The Sigma-W factor from Clostridia poses a mixed chemical problem. At this site, aliphatic and aromatic side chains lie among charged ones, on both helices and loops, so a binder has to cover greasy surface without stranding polar groups away from water.

Target sequence: MFFIMPSAENKIPDIEILIEEYSKSLIRICYMILKDEQLAEEAAFDTLYKAYKNYKNFRRDCSEKTWITSIAINTCKTYMRKSAYKEIASGNYISLAYASEEEMAEPFRSDDSIALLNAIYALPIKYKQVILLRYYQEMTVSEIAKALKEKENTISVRIKRAKEMLKELLKEEF

The starting design was a 66-residue minibinder that met the target with two helices.

Starting sequence: MEELIRKNKKKLVYYEAKLKALQAAHKKYKKAGEKAKAAKADRQANDTDMIVFTIRMFISLGEDLQ

Here is the predicted structure of the unmutated complex.
């Protein structure tokens, strides 16, 4: 019964419902942007708090997921401007966020997946952002355009350009 | 690129099965009131979920880069 509706009489959901619905996906995208598990968790929960606090301002011209994702992107950009982040990002790789080191090493050890991941991280943020939203968050061009408040054609061109850059970065790897 | 996609499709089978098992374990321990075991299973499920989504990205992006 409780799982059918958050509350028919309440336009603002409880924070716990937002956490249960979105915390995992937000941590995932924030981690791929920030490359730090602790910062990703902090950014994800900051995002949920902002969404909760500003829920009445959600105009519903896009999905709730898209709207909350736009908040996450802006939150991550704020984290990236801090001087402490620059020190963390210079030495951080994806492997630190996964399960035990043994399990993490096995899936990604000495294969082309590491090369692809490194190429994605080498992209300028505006290109990395659309690749992650498109392929990691599995969003459509229309959803990305709404989340970033840009035209669909701009997003489509940016994704195409990002893929061209990835092909160049990976030329000798594949 | 075909080799990257093939390897990741094999990895995906394994990690999706692992995720399903960890989610089942979390549910089981939560119902049994085994708080420490439930918390461990939940953390392992969250880590495995992140691996699954990373592998899915490699497959779909790899296919588009071909």
């Amino acid at each position: 019964m409780f799982f059918i509706m958050p509350s028919a009489e309440n336009k603002i959901p409880d924070i716990e419902i937002l956490i249960e619905e979105y915390s995992k996906s937000l941590i995932r995208i924030c981690y791929m942007i920030l490359k730090d598990e602790q910062l990703a968790e902090e950014a994800a929960f900051d995002t949920l708090y902002k969404a909760y606090k500003n829920y009445k301002n959600f105009r519903r011209d896009c999905s709730e997921k898209t709207w909350i994702t736009s908040i996450a992107i802006n939150t991550c950009k704020t984290y990236m401007r801090k001087s402490a982040y620059k020190e963390i990002a210079s030495g951080n790789y994806i492997s630190l966020a996964y399960a035990s080191e043994e399990e993490m090493a096995e899936p990604f050890r000495s294969d082309d997946s590491i090369a692809l991941l490194n190429a994605i991280y080498a992209l300028p943020i505006k290109y990395k952002q659309v690749i992650l939203l498109r392929y990691y968050q599995e969003m459509t061009v229309s959803e990305i355009a709404k989340a970033l408040k840009e035209k669909e054609n701009t997003i489509s061109v940016r994704i195409k350009r990002a893929k061209e850059m990835l092909k160049e970065l990976l030329k000798e790897e594949f | 690129m075909e080799e990257l996609i093939r390897k990741n499709k094999k990895k995906l089978v394994y990690y999706e099965a692992k995720l399903k098992a960890l989610q089942a374990a979390h549910k089981k321990y939560k119902k049994a009131g085994e708080k420490a075991k439930a918390a461990k299973a939940d953390r392992q499920a969250n880590d495995t979920d992140m691996i699954v989504f990373t592998i899915r990205m490699f497959i779909s992006l790899g296919e588009d880069l071909q």

All structures and binding outcomes described here were computed, and none was measured.

## Round 1: Ile51

The thing to know about Ile51 to Val is that it left predicted binding about where it started. On the binder's second helix, Ile51 had no steady partner, whereas valine lay against target Pro107 and Phe108. Those contacts brought no evident advantage, and isoleucine stayed.

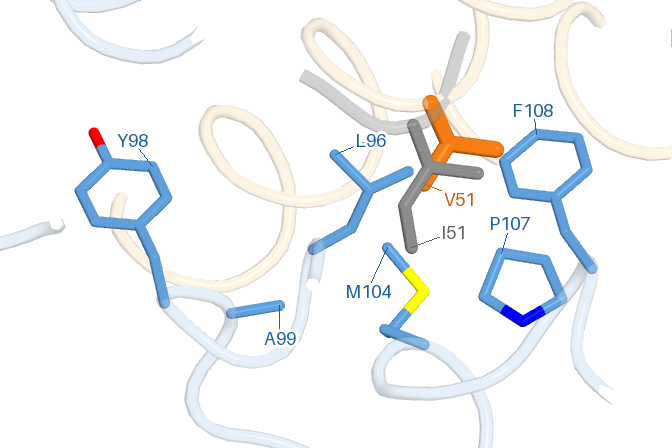
Ile51 to Val near target Pro107 and Phe108, with the old side chain gray, the new one orange and target residues blue. The close-ups each come from a single predicted structure, whose polar contacts are dashed; the text follows the consensus of the predictions, so the two can differ.

## Round 2: Leu61

What happened with Leu61 to Phe was that predicted binding fell sharply. From the second helix, leucine had nestled among target Leu116, Ile120, Ile131, Tyr135 and Leu166. With phenylalanine, the binder could not be placed reliably. The rigid ring probably fitted this hydrophobic pocket poorly.

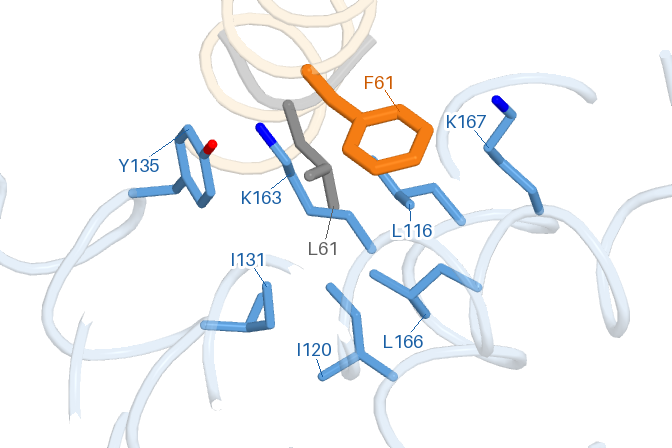
Leu61 to Phe among target Leu116, Ile120, Ile131, Tyr135 and Leu166.

## Round 3: Leu61

With Leu61 to Trp, the binder was expected to hold the target far less strongly. Leucine's pocket contacts again gave way to an uncertain binding arrangement. Both aromatic results suggested limited room, however greasy the replacement, and leucine was retained.

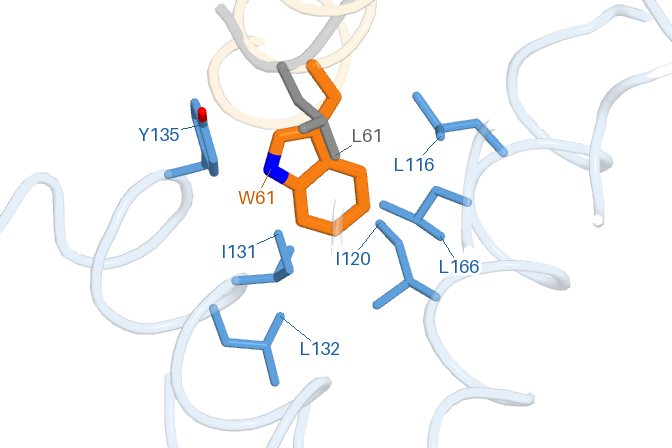
Leu61 to Trp, overlaid near target Ile120, Ile131, Leu132 and Tyr135.

## Round 4: Lys7

For Lys7 to Tyr, the computed call was worse. Lysine, on the first helix, had only grazed target Asp111. Tyrosine reached target Phe108, but the binder shifted. Its Lys11 found new partners while losing a hydrogen bond to the target's Pro107 backbone, and its Asn8 lost one to target Ser113. The rearrangement apparently cost more than it returned, and the edit was dropped.

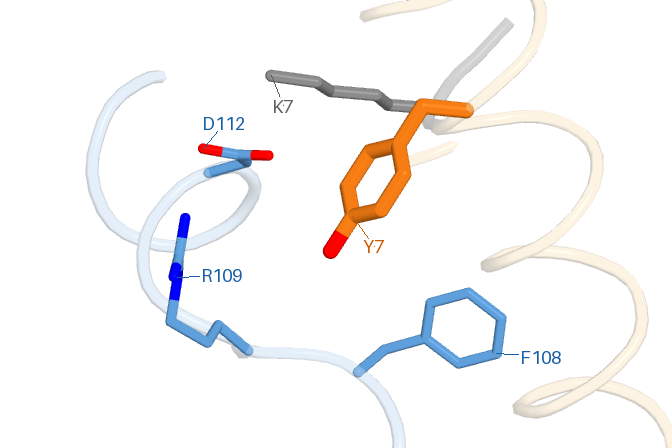
Lys7 to Tyr, overlaid near target Phe108, Arg109 and Asp112.

## Round 5: Met1

A note on Met1 to Ile: modelled binding went down steeply. Methionine, in the loop at the binder's start, had rested on target Phe174, while isoleucine found no lasting partner. The binder moved, gaining contacts along its second helix and losing others along its first. A shorter, branched side chain may have lacked the reach to hold this end in place, and methionine stayed.

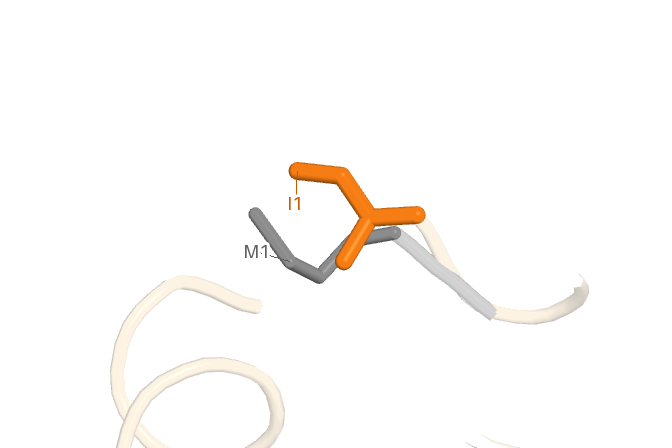
Met1 to Ile, overlaid, with no target residue close enough to be drawn.

## Round 6: Leu65

The thing to know about Leu65 to Glu is that it weakened the predicted interaction. At the end of the second helix, leucine had touched target Lys163, Leu166 and Lys167. Glutamate merely brushed Lys167, and the shifted binder lost its hold on target Phe174. Lysines can look like an invitation for an acid, but their stems are hydrocarbon, which probably suited leucine better. The edit was set aside.

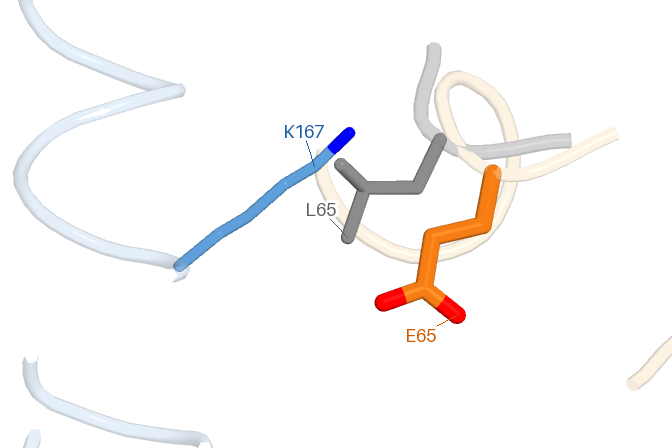
Leu65 to Glu, overlaid beside target Lys167.

## Round 7: Thr54

What happened to predicted binding with Thr54 to Leu was a large drop. Threonine had sat against target Phe108 from the second helix, and the leucine variant had no dependable placement. The larger side chain may have crowded the interface. The start remained the best design so far.

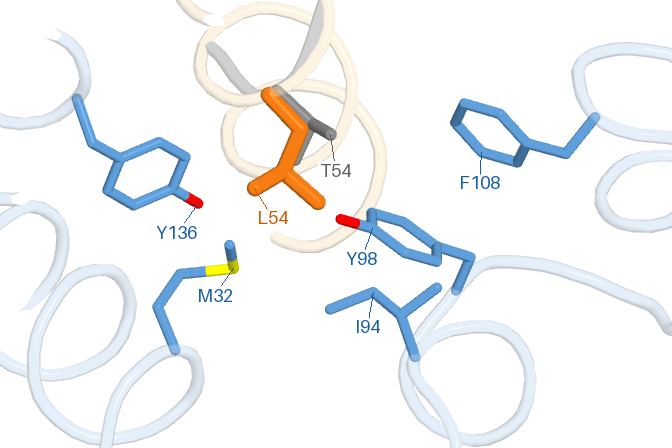
Thr54 to Leu, overlaid near target Met32, Tyr98, Phe108 and Tyr136.

## Round 8: Phe53

Edited by Phe53 to Met, the binder was predicted to bind more strongly. Both side chains reached from the second helix to target Arg28 and Tyr136. Elsewhere, binder Asp42 gained a salt bridge to target Lys24, and binder Asp49 settled against Arg28. Flexible methionine perhaps let the helix seat more closely than the ring had. This became the best design so far.

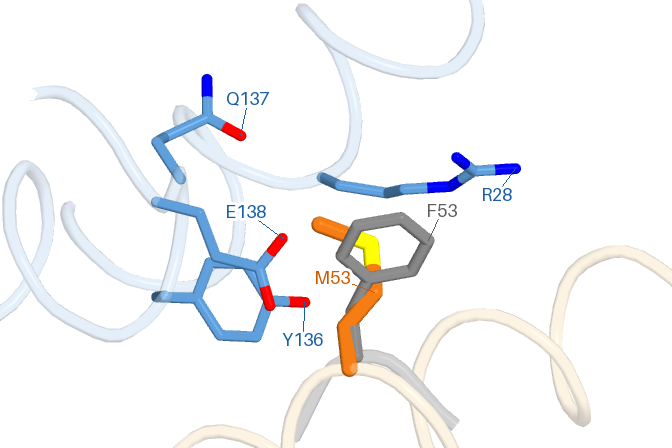
Phe53 to Met near target Arg28 and Tyr136.

## Round 9: Phe58

For Phe58 to Ile, the computed call was better. This second-helix position kept target Phe108, Leu116 and Leu117 as partners and gave up polar Ser113. Binder Thr54 also reached target Leu117, and binder Leu61 reached target Lys163. A smaller hydrophobic group plausibly allowed its neighbours to close in. The edit was carried forward alongside Met53.

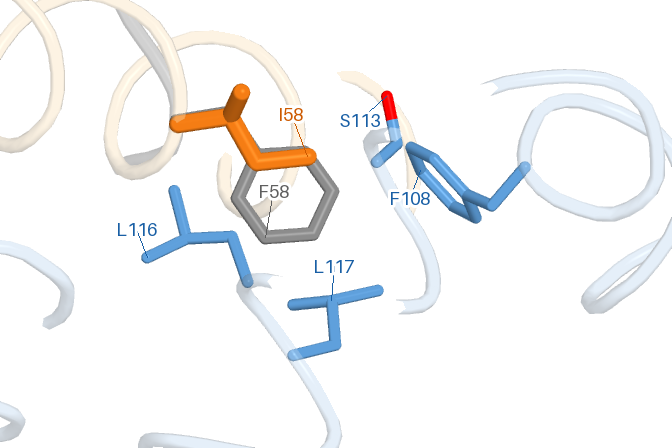
Phe58 to Ile among target Phe108, Ser113, Leu116 and Leu117.

## Round 10: Ile55

A note on Ile55 to Asn: predicted binding fell far below that of the best design so far. Isoleucine, on the second helix, had leaned on target Phe108, but asparagine made no steady contact. Binder Lys11 and Tyr15 also lost interactions with target Pro107. A polar amide was probably a poor support for this target loop, and isoleucine stayed.

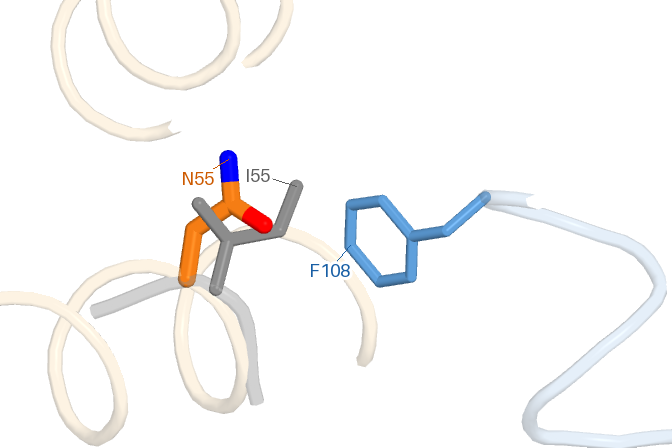
Ile55 to Asn beside target Phe108.

## Round 11: Lys11

The thing to know about Lys11 to Thr is that it left the predicted interaction roughly alone. From the first helix, lysine had hydrogen-bonded to the target's Pro107 backbone and Ser113, and formed a salt bridge with Asp111. Threonine only skimmed Pro107. Polar groups pay to shed water, so those bonds may have yielded little net benefit. Lysine was kept.

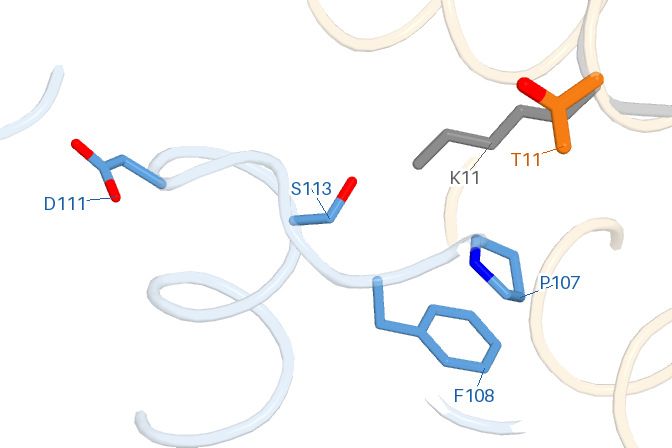
Lys11 to Thr near target Pro107, Asp111 and Ser113.

## Round 12: Asp49

What happened to modelled binding with Asp49 to Met was that it went up. This second-helix position lost its salt bridge with target Arg28 but still lay against that residue. Binder Met57 gained target Leu132, while binder Lys18 lost its salt bridge to target Glu103. Methionine favors a helix more than aspartate does and is easier to remove from water, and either property could have helped. Met49 joined the best design so far.

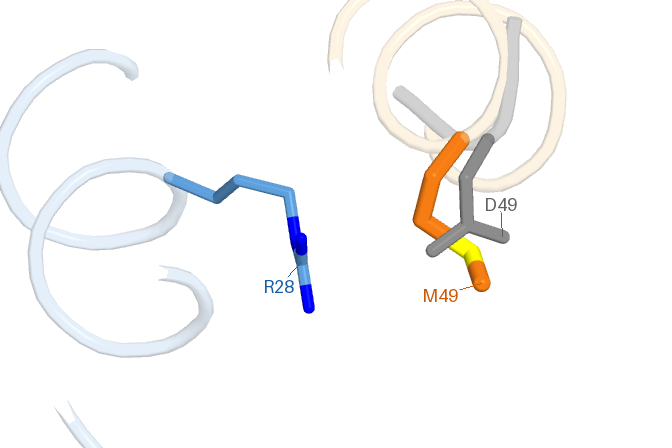
Asp49 to Met beside target Arg28.

## Round 13: Lys11

With Lys11 to Arg, the binder was expected to bind about as strongly. Arginine preserved the polar bonds to target Pro107, Asp111 and Ser113 and added packing against the proline, while binder Asp47 lost touch with target Met104. Together with the threonine result, this suggested a tolerant position. Lysine again stayed.

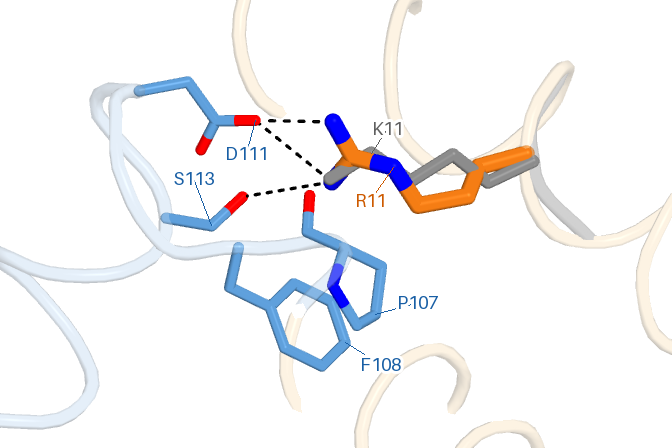
Lys11 to Arg near target Pro107, Asp111 and Ser113.

## Round 14: Met49

For Met49 to Gln, the computed call was no real difference. Glutamine lay along target Arg28 as methionine had. Both are neutral, longer than aspartate and comfortable in helices, so those traits probably mattered more than hydrophobicity. Methionine was retained.

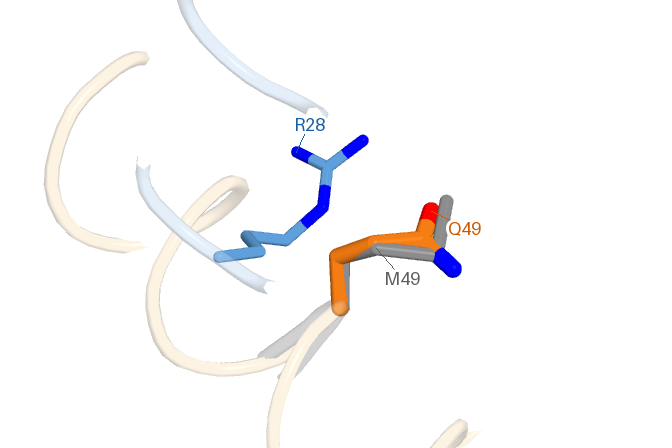
Met49 to Gln beside target Arg28.

## Round 15: Met57

A note on Met57 to Leu: predicted binding dropped a long way. From the second helix, methionine had spanned target Ile120, Leu132, Tyr135 and Tyr136. Leucine touched only Leu116 and Tyr135, and the binder shifted, losing first-helix hydrogen bonds to target Pro107 and Ser113. A branched side chain apparently could not follow methionine's path, and the edit was dropped.

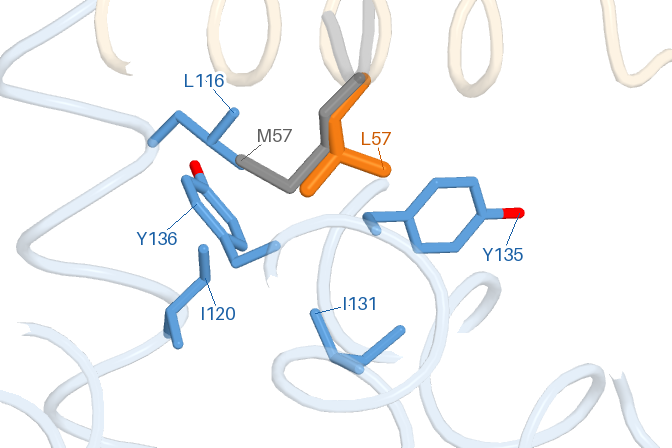
Met57 to Leu, overlaid near target Leu116, Ile120, Tyr135 and Tyr136.

## Round 16: Met57

The thing to know about Met57 to Phe is that it greatly weakened the modelled interaction. The ring left target Leu132 and Tyr136 for the pocket around Ile131 and Leu166, where binder Leu61 had sat. The binder shifted and lost the same first-helix hydrogen bonds. Ample local contact seemingly could not repay that displacement, so methionine stayed.

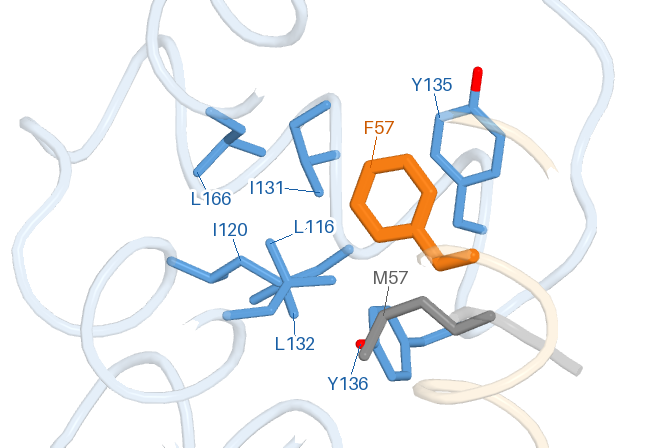
Met57 to Phe among target Leu116, Ile120, Ile131, Tyr135 and Leu166.

## Round 17: Asn46

What happened to predicted binding with Asn46 to Glu was that it more or less stayed put. On the second helix, a hydrogen bond to target Arg28 became a salt bridge, with added contact to target Lys24. The cost of desolvating the charge may have cancelled the attraction, and the edit was not kept.

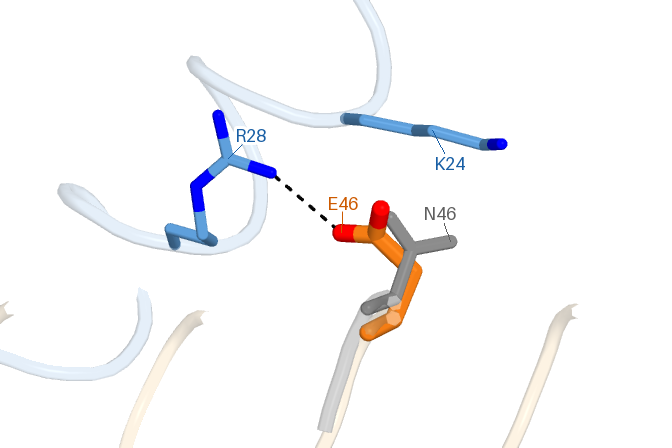
Asn46 to Glu near target Lys24 and Arg28.

## Round 18: Met1

Edited by Met1 to Glu, the binder was predicted to bind far less strongly. Methionine had covered target Phe174, whereas the glutamate variant gave no trustworthy complex. As with isoleucine, the likely lesson was that this ring needed a long, nonpolar partner, and methionine stayed.

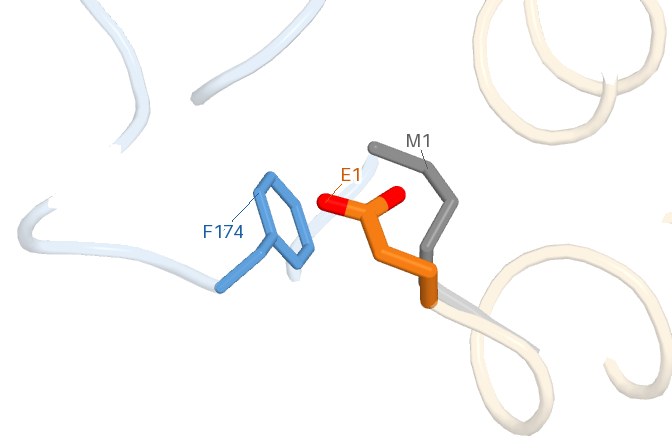
Met1 to Glu, overlaid beside target Phe174.

## What this target wants

The best design overall combined Phe53 to Met, Phe58 to Ile and Asp49 to Met. Its predicted binding was far better than the start's, and its interface was modelled with confidence.

Final sequence: MEELIRKNKKKLVYYEAKLKALQAAHKKYKKAGEKAKAAKADRQANDTMMIVMTIRMIISLGEDLQ

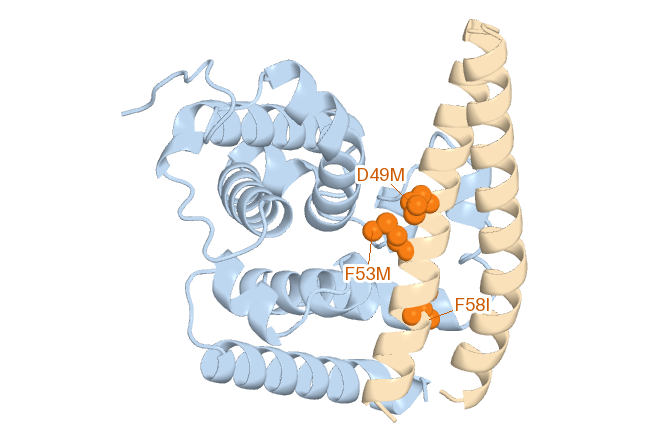
The final complex, with the target pale blue, the binder pale orange and side chains that differ from the start as orange spheres.

The predictions favored a closely fitted, largely nonpolar face on the binder's second helix. Leu61 filled the pocket around target Ile131, flexible Met57 reached target Tyr135 and Tyr136, and Leu65 covered target Leu166 and nearby lysines. Small Thr54 and hydrophobic Ile55 and Ile58 met target Phe108. Methionine was preferred to phenylalanine at binder position 53, a long neutral side chain suited position 49, and at the chain's start Met1 held target Phe174.

The predictions disfavored aromatic rings at binder positions 7, 57, 58 and 61, extra bulk at 54, branching at 1 and 57, and polar replacements at 1, 55 and 65. Changing the polar bonds at 11 and 46 made little difference, so the modelled target rewarded side-chain shape more than added salt bridges.